# Fitting a minibinder to a leucine-rich repeat protein

How do you get a small protein to grip a surface where charged side chains lie right beside greasy ones? Covering a hydrocarbon patch releases water and generally pays, but covering a charge is costly unless it finds a partner. That is the problem posed by our target, a leucine-rich repeat domain-containing protein from Streptomyces.

Here is the target sequence: MAMRKIDPEFDRSVTRAIGHGFPVTAQECESVTELVMQRVRDLGPIADFRSLERLIMVGCDPVSVRRIESLAKLRMLSIEDSALRDISGIESLPILNFSMPRDFVADIEPLLHVPTLLQVDVTGNPLSDVSYQEIIPKLVEKGCRVQFSQELEWRVTVRLQAAGVGVACYESARGYRLCRPGLGLTDAPQYGHPVITKEDAEGLLKGDPEESLRFFS

And here is our starting minibinder, 93 residues long: GVEDLIDKTRKEFGEDAIVHKNFEKYVLIFLLDKPILYALINLEEGTVSIFIAYLGSNFLNPLEGVDPDDIHTIDLDDVDEIIETIKRLIEEA

Predicted starting complex, target first:
Amino acid sequence: MAMRKIDPEFDRSVTRAIGHGFPVTAQECESVTELVMQRVRDLGPIADFRSLERLIMVGCDPVSVRRIESLAKLRMLSIEDSALRDISGIESLPILNFSMPRDFVADIEPLLHVPTLLQVDVTGNPLSDVSYQEIIPKLVEKGCRVQFSQELEWRVTVRLQAAGVGVACYESARGYRLCRPGLGLTDAPQYGHPVITKEDAEGLLKGDPEESLRFFS
Amino acid sequence: GVEDLIDKTRKEFGEDAIVHKNFEKYVLIFLLDKPILYALINLEEGTVSIFIAYLGSNFLNPLEGVDPDDIHTIDLDDVDEIIETIKRLIEEA
């Protein structure tokens, strides 16, 4: 009987965790408490890994957290440099740590309804005015440590994303960096984050949003 | 510094390396076919601890269960030595 095709990158991640790839047994899935994934486009049977406590996804293409909302033991979640847009459903997860740097998320209000949340990173997202100006302070008032963009890189990200350019700006010790989250513009979203000057970033607030793409080789 | 190490890691290893940051904590994760190679960056001590972890790793506490004799600790400023050590361990894995 034909089985659903497994994304090769997901299969590779499972191979590192179990010692072999699909097909896997229910017992083997339940033995896995941690997965690290790169460049996964189809999370397939991720819900079968019901014992996951820690999940790192880099350069992956989930649209929302719906595919993982049933992972009742999940304590740490990281979705980085990915095509995450909608975090509705996050409130069903018992997470302590949620890292979502350099994605496409505008609305982070659902985070207020995660009672276990201790730390969150929302840097490099096109946060709505409500999310940036109202939700972040509310999270801090509730005792959550929040890592977030400063105003310049936040406004650049919002402007570029509103223009349909899939580029985000974030802070670096060397100034600012640009990135292309997810797999829409690059096959290696965690790679090639060019450094730009403050003057470059300020220029992106006023000029043609497509100019941001010129910084990528 | 940490930025130099990250830049050279991405240049040398490309897609084979993940840079994971949880607030102050940086971890380089090298996804080999079966084992995972970790480079834990300790900003407070200015060191990098490099080791291989098999099955059941805990990337919030990846040193758990690792033989101390298999951990290679290098000054964070010695970026070239860190890169060469990672390359050697990948070849030996």

All the structures and binding outcomes are computed predictions, with no experiment behind them. Each mutant is made from, and compared with, the best design so far, which I call the working design.

## Lys34Asn

Lys34Asn is predicted to destabilize the complex severely. The binder's Lys34 sits in a loop and only grazes the target's Arg16 and Gly19. With asparagine there, the binder cannot be placed reliably at all. Such faint contacts do not explain so large a loss, and we keep the starting design.

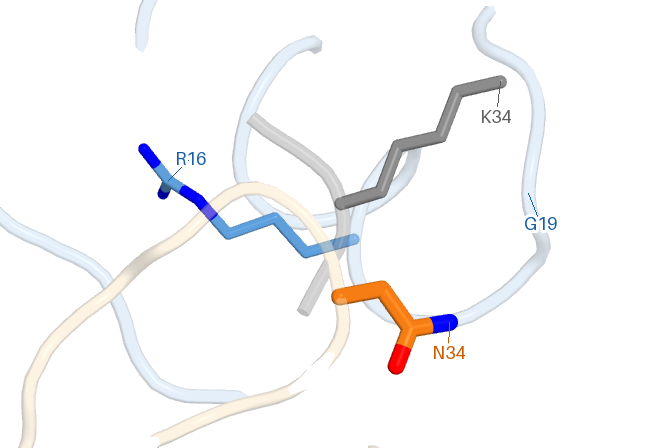
Lys34Asn near the target's Arg16 and Gly19, with the old side chain gray, the new one orange and target residues blue. Only one of the repeated predictions is pictured each time, with dashes for its possible hydrogen bonds; the discussion ignores those that don't recur across predictions.

## Leu31Val/Phe59Asp

With Leu31Val/Phe59Asp, the modelled association seems to deteriorate sharply. Leu31, on the binder's second strand, rests against the target's Arg16 and Val36. Its loop residue Phe59 covers the target's Glu34, Val36, Arg54 and Ile56. The mutant has no dependable binding geometry. Both mutations remove hydrocarbon, and aspartate might repel Glu34, but we cannot divide the blame. We keep neither.

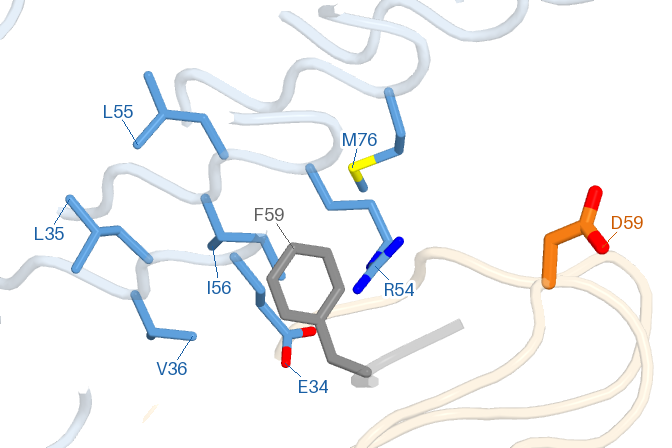
Phe59Asp, laid onto the earlier design's pose, with target residues including Glu34, Val36, Arg54 and Ile56.

## His20Met

Against the working design, His20Met is predicted to be far worse. His20, on the binder's first strand, touches the target's Ile56 and hydrogen-bonds to its Glu80. With methionine, no convincing arrangement of the complex emerges. Its side chain cannot donate that hydrogen bond, so it may leave a carboxylate covered and unpartnered. Histidine stays.

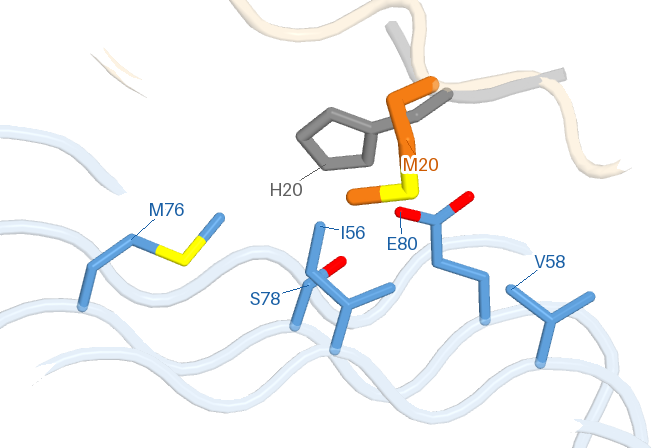
His20Met, laid onto the earlier design's pose, with target residues including Ile56 and Glu80.

## Arg10Trp/Phe59Arg

Arg10Trp/Phe59Arg is predicted to stabilize the complex greatly. On the binder's first helix, Trp10 keeps arginine's contact with the target's Tyr191 but gives up a hydrogen bond to the backbone of its Gln190. The binder's Arg59 only skims the target's Thr33 and Glu34, and its loop loses hydrogen bonds to the target's Glu34 and Arg54.

These losses hardly explain a gain. Perhaps the broad indole ring suits the tyrosine, but this pair cannot tell us which mutation helps. Both enter the working design.

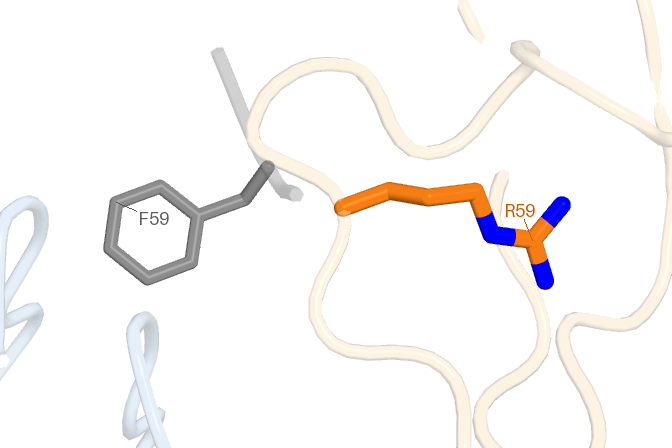
Phe59Arg, with the old binder laid onto the new pose and no target residue close enough to draw.

## Asn22Phe

With Asn22Phe, the predicted association seems to improve. Asn22, on the binder's first strand, has no lasting contact with the target. Phenylalanine reaches the target's Asn97, Phe98, Ser99, Gln119, Val120 and Asp121. Much of that patch is polar, but a flat ring can lie across the carbon atoms of polar residues too, and this added packing probably supplies the gain. We carry Phe22 forward.

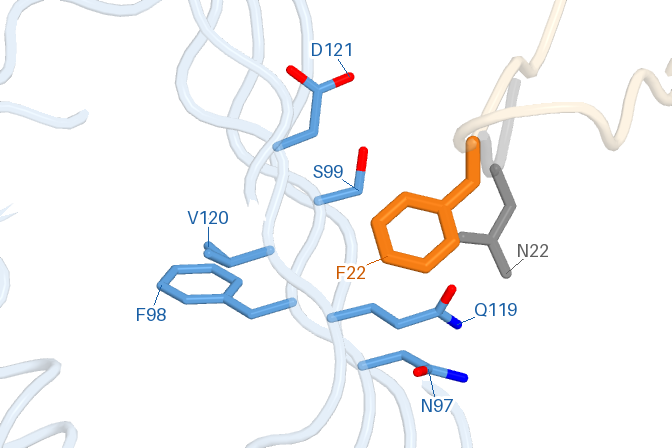
Asn22Phe with the target's Asn97, Phe98, Ser99, Gln119, Val120 and Asp121.

## Phe22Ile/Tyr38Asn

Phe22Ile/Tyr38Asn is computed to be worse than the working design. The binder's Ile22 loses the patch that phenylalanine covers. On its third strand, Asn38 loses tyrosine's light touch on the target's Glu34 and Val36, and the whole binder shifts. Isoleucine may lack the necessary reach, although either mutation could contribute. We drop both.

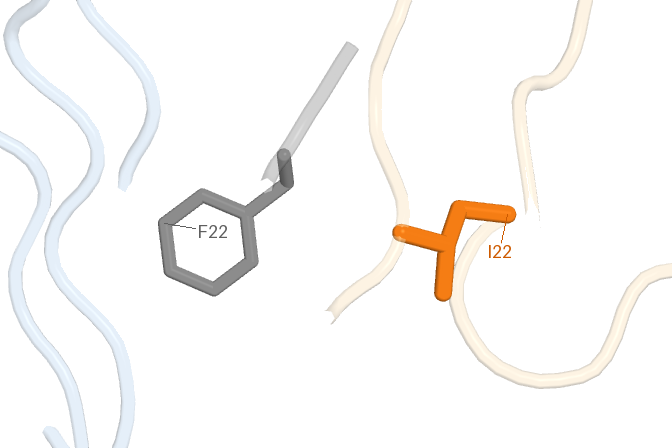
Phe22Ile, with the old binder laid onto the new pose and no target residue near enough to show.

## Glu15Lys/Leu60Tyr

Glu15Lys/Leu60Tyr leaves the predicted stability of the complex about unchanged. Reversing the charge at binder loop position 15 trades a salt bridge with the target's Arg39 for one with its Asp187, so either charge apparently finds a partner. Binder position 60 exchanges contact with the target's Glu53 for its Arg54. The working design stays as it is.

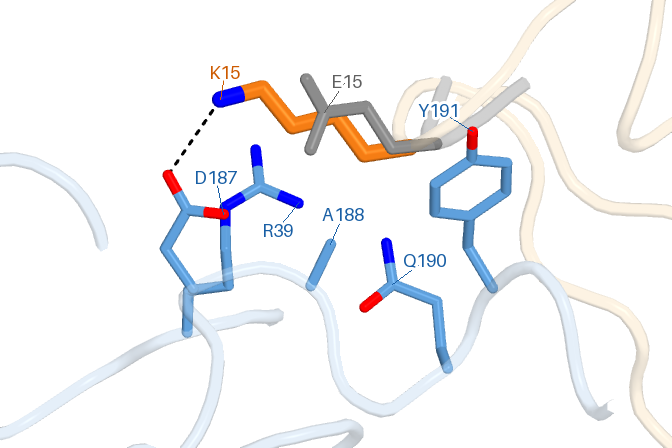
Glu15Lys with target residues including Arg39, Asp187, Ala188 and Gln190.

## Ile18Val

With Ile18Val, the computed association seems to deteriorate badly. Ile18, on the binder's first strand, lies against the target's Gln38 and Val58, while valine reaches only Val58. Contacts from the binder's first helix also rearrange. So large a penalty for one carbon suggests a closely fitted spot, and we retain isoleucine.

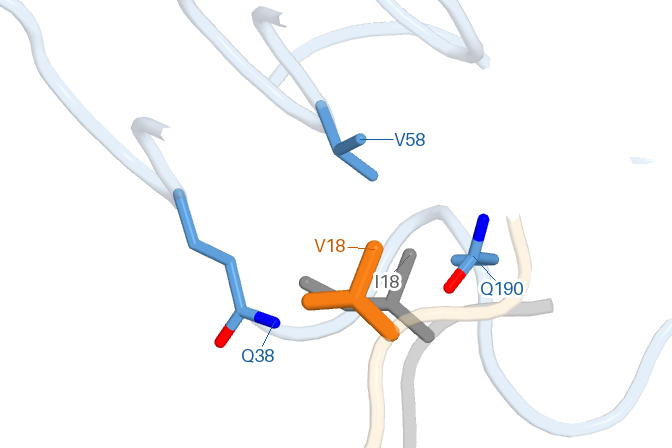
Ile18Val with the target's Gln38, Val58 and Gln190.

## Leu31Pro

Compared with the working design, Leu31Pro comes out worse in the prediction. Proline still meets the target's Arg16 but loses leucine's contact with its Val36. Lost packing is a plausible cause, and proline, lacking a backbone NH, may also disturb the binder's strand. Leucine stays.

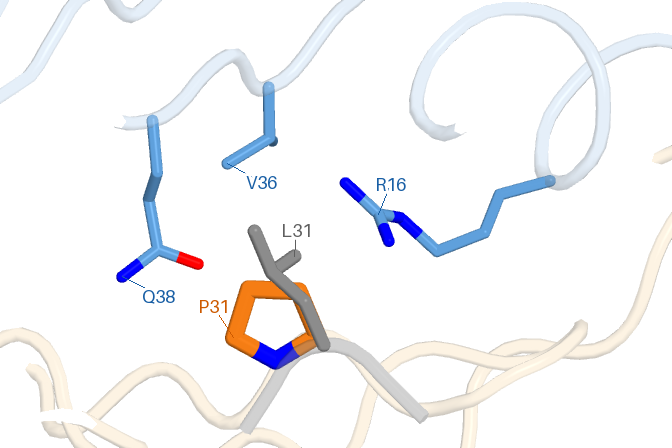
Leu31Pro with the target's Arg16, Val36 and Gln38.

## Arg59Phe

Arg59Phe is expected to stabilize the complex. Where arginine only brushes the surface, the restored phenylalanine settles against the target's Ile56 and Met76, and its backbone hydrogen-bonds to the target's Glu34. Nearby, the binder's Gly56 and Ser57 gain hydrogen bonds to the target's Arg16 and Glu34, respectively.

A ring on this greasy patch probably anchors the loop, and Phe59 joins the working design. This also suggests that Trp10 drives the earlier paired gain.

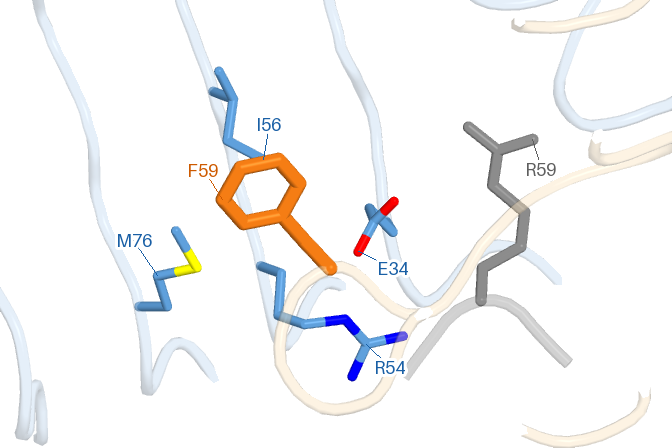
Arg59Phe, with the old binder laid onto the new pose, beside the target's Glu34, Arg54, Ile56 and Met76.

## Ala17His/Leu32Asp

With Ala17His/Leu32Asp, the modelled association seems to weaken greatly. Both positions lie in binder loops. Ala17 scarcely meets the target's Gln190, whereas His17 makes a backbone hydrogen bond to the target's Gln38. Asp32 loses leucine's backbone hydrogen bond to the target's Arg16 and forms no salt bridge in return. That loss may matter, but the mutations are not tested separately, and we discard both.

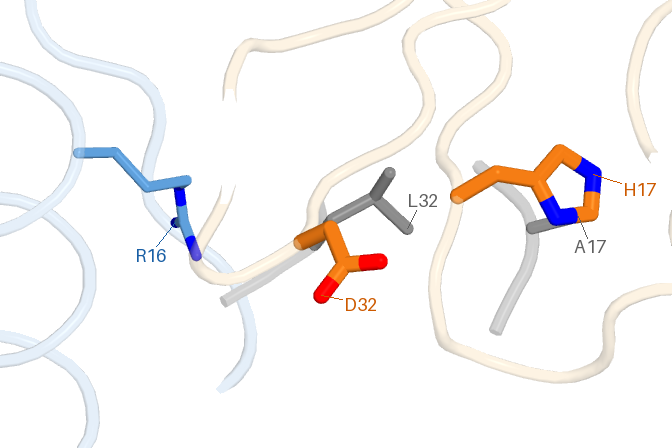
Ala17His/Leu32Asp with the target's Arg16.

## Lys34Asn

Against the current working design, Lys34Asn is predicted to be worse. Here the binder's Lys34 hydrogen-bonds to the backbone of the target's Gly19, while asparagine makes only glancing contact with that residue and the target's Thr15 and Arg16. Lysine is favored in both backgrounds, perhaps for its reach, and we keep it.

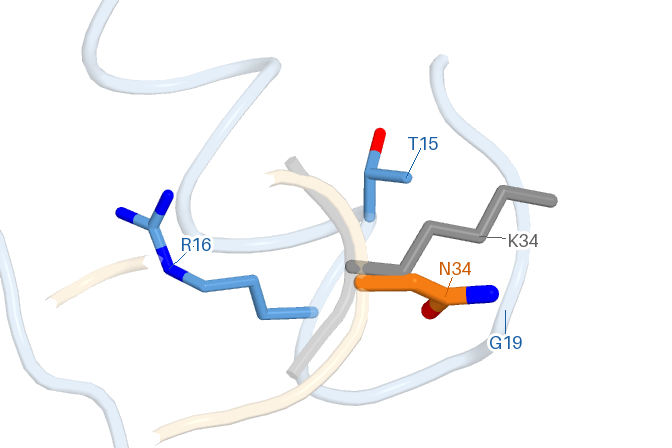
Lys34Asn with the target's Thr15, Arg16 and Gly19.

## Phe22Tyr/Leu31Ala

Phe22Tyr/Leu31Ala is predicted to destabilize the complex heavily. The binder's Tyr22 leaves most of phenylalanine's patch, touching the target's Met76 and hydrogen-bonding to its Asn97. The binder's Ala31 keeps the target's Arg16 but loses its Val36 and Met37. The hydroxyl may redirect the ring while alanine leaves a gap. Either could be responsible, and neither goes forward.

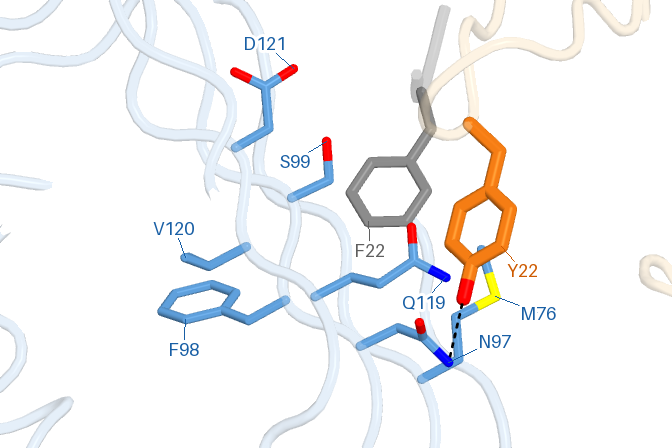
Phe22Tyr with target residues including Met76, Asn97, Phe98 and Gln119.

## Ile90Lys

With Ile90Lys, the predicted association seems to hold. This position is on the binder's second helix, where neither side chain makes persistent contact with the target, which probably explains the indifference. We stay with isoleucine.

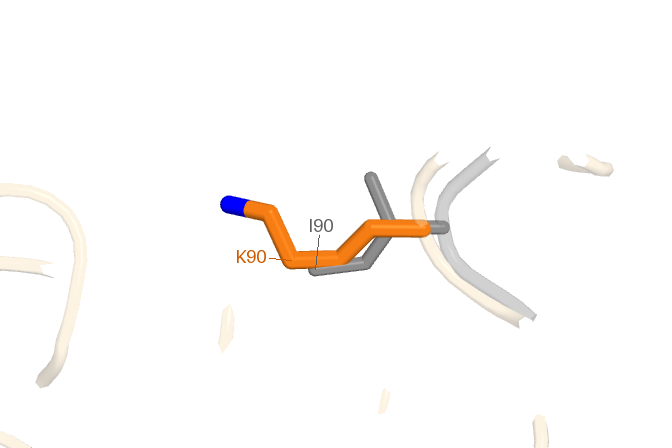
Ile90Lys, with no target residue close enough to draw.

## Leu60Glu

Leu60Glu is computed to be roughly equivalent to the working design. The binder's Leu60 leans on the target's Arg54 and Met76. Glutamate gives up Met76 but adds a salt bridge to Arg54. The new attraction may just offset the lost packing and the cost of shedding water. We keep leucine.

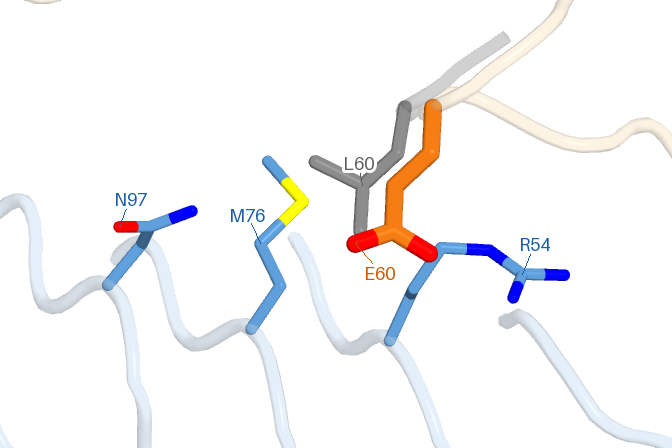
Leu60Glu with the target's Arg54, Met76 and Asn97.

## Asp7Gln/Ile36Arg

Asp7Gln/Ile36Arg is expected to destabilize the complex severely. On the binder's first helix, neutral Gln7 loses aspartate's salt bridges to the target's Arg174 and Arg177. On its third strand, Arg36 pairs with the target's Glu34 but abandons isoleucine's contacts with the target's Arg16 and Val36. The new bridge apparently cannot repay these losses, though we cannot say which matters more. We adopt neither mutation.

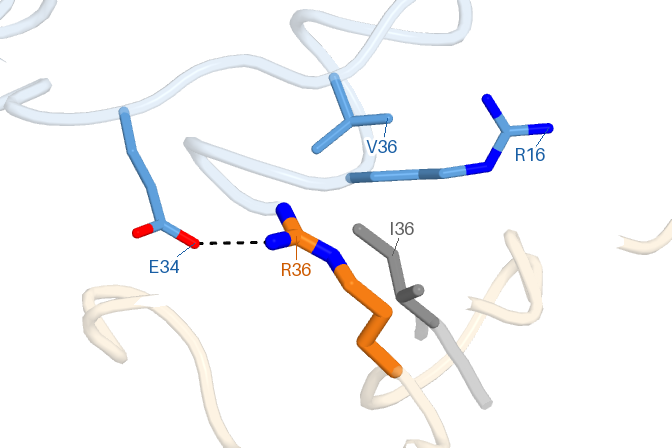
Ile36Arg with the target's Arg16, Glu34 and Val36.

## Arg10Trp/Asn22Phe

The best design overall carries Arg10Trp/Asn22Phe, with position 59 back at its original phenylalanine. It is predicted to bind far better than the start, through a confidently modelled interface.

Here is its sequence: GVEDLIDKTWKEFGEDAIVHKFFEKYVLIFLLDKPILYALINLEEGTVSIFIAYLGSNFLNPLEGVDPDDIHTIDLDDVDEIIETIKRLIEEA

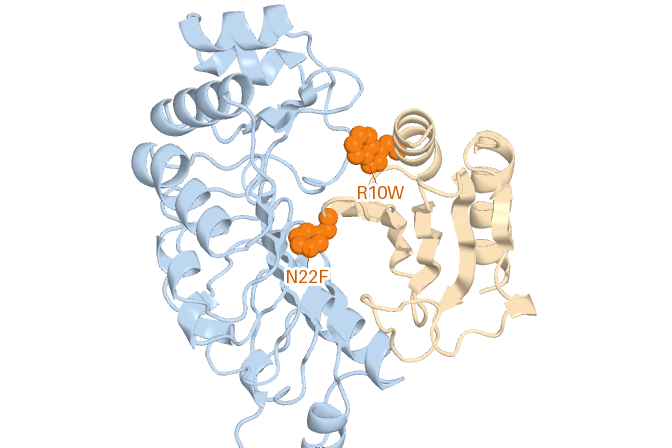
The whole final complex, with the target pale blue, the binder pale orange and the changed side chains, Trp10 and Phe22, as orange spheres.

So what does this target want? The predictions favor aromatic rings on separate patches: the binder's Phe22 around the target's Phe98 and Val120, its Phe59 on the target's Ile56 and Met76, and probably its Trp10 beside the target's Tyr191. They also favor full-sized aliphatic side chains at the binder's Ile18, Leu31 and, less certainly, Ile36.

Among polar groups, they favor the binder's His20 facing the target's Glu80, and its Lys34 reaching the target's backbone. The binder's acidic Glu3, Asp4 and Asp7 complement the target's Arg174 and Arg177, though none is tested alone. Binder positions 15, 60 and 90 appear to tolerate the substitutions tried.

The predictions argue against trimming the fitted hydrophobic side chains, replacing them with charges, or removing a polar group's partner. On this surface, a new hydrogen bond or salt bridge is no guarantee of better predicted binding.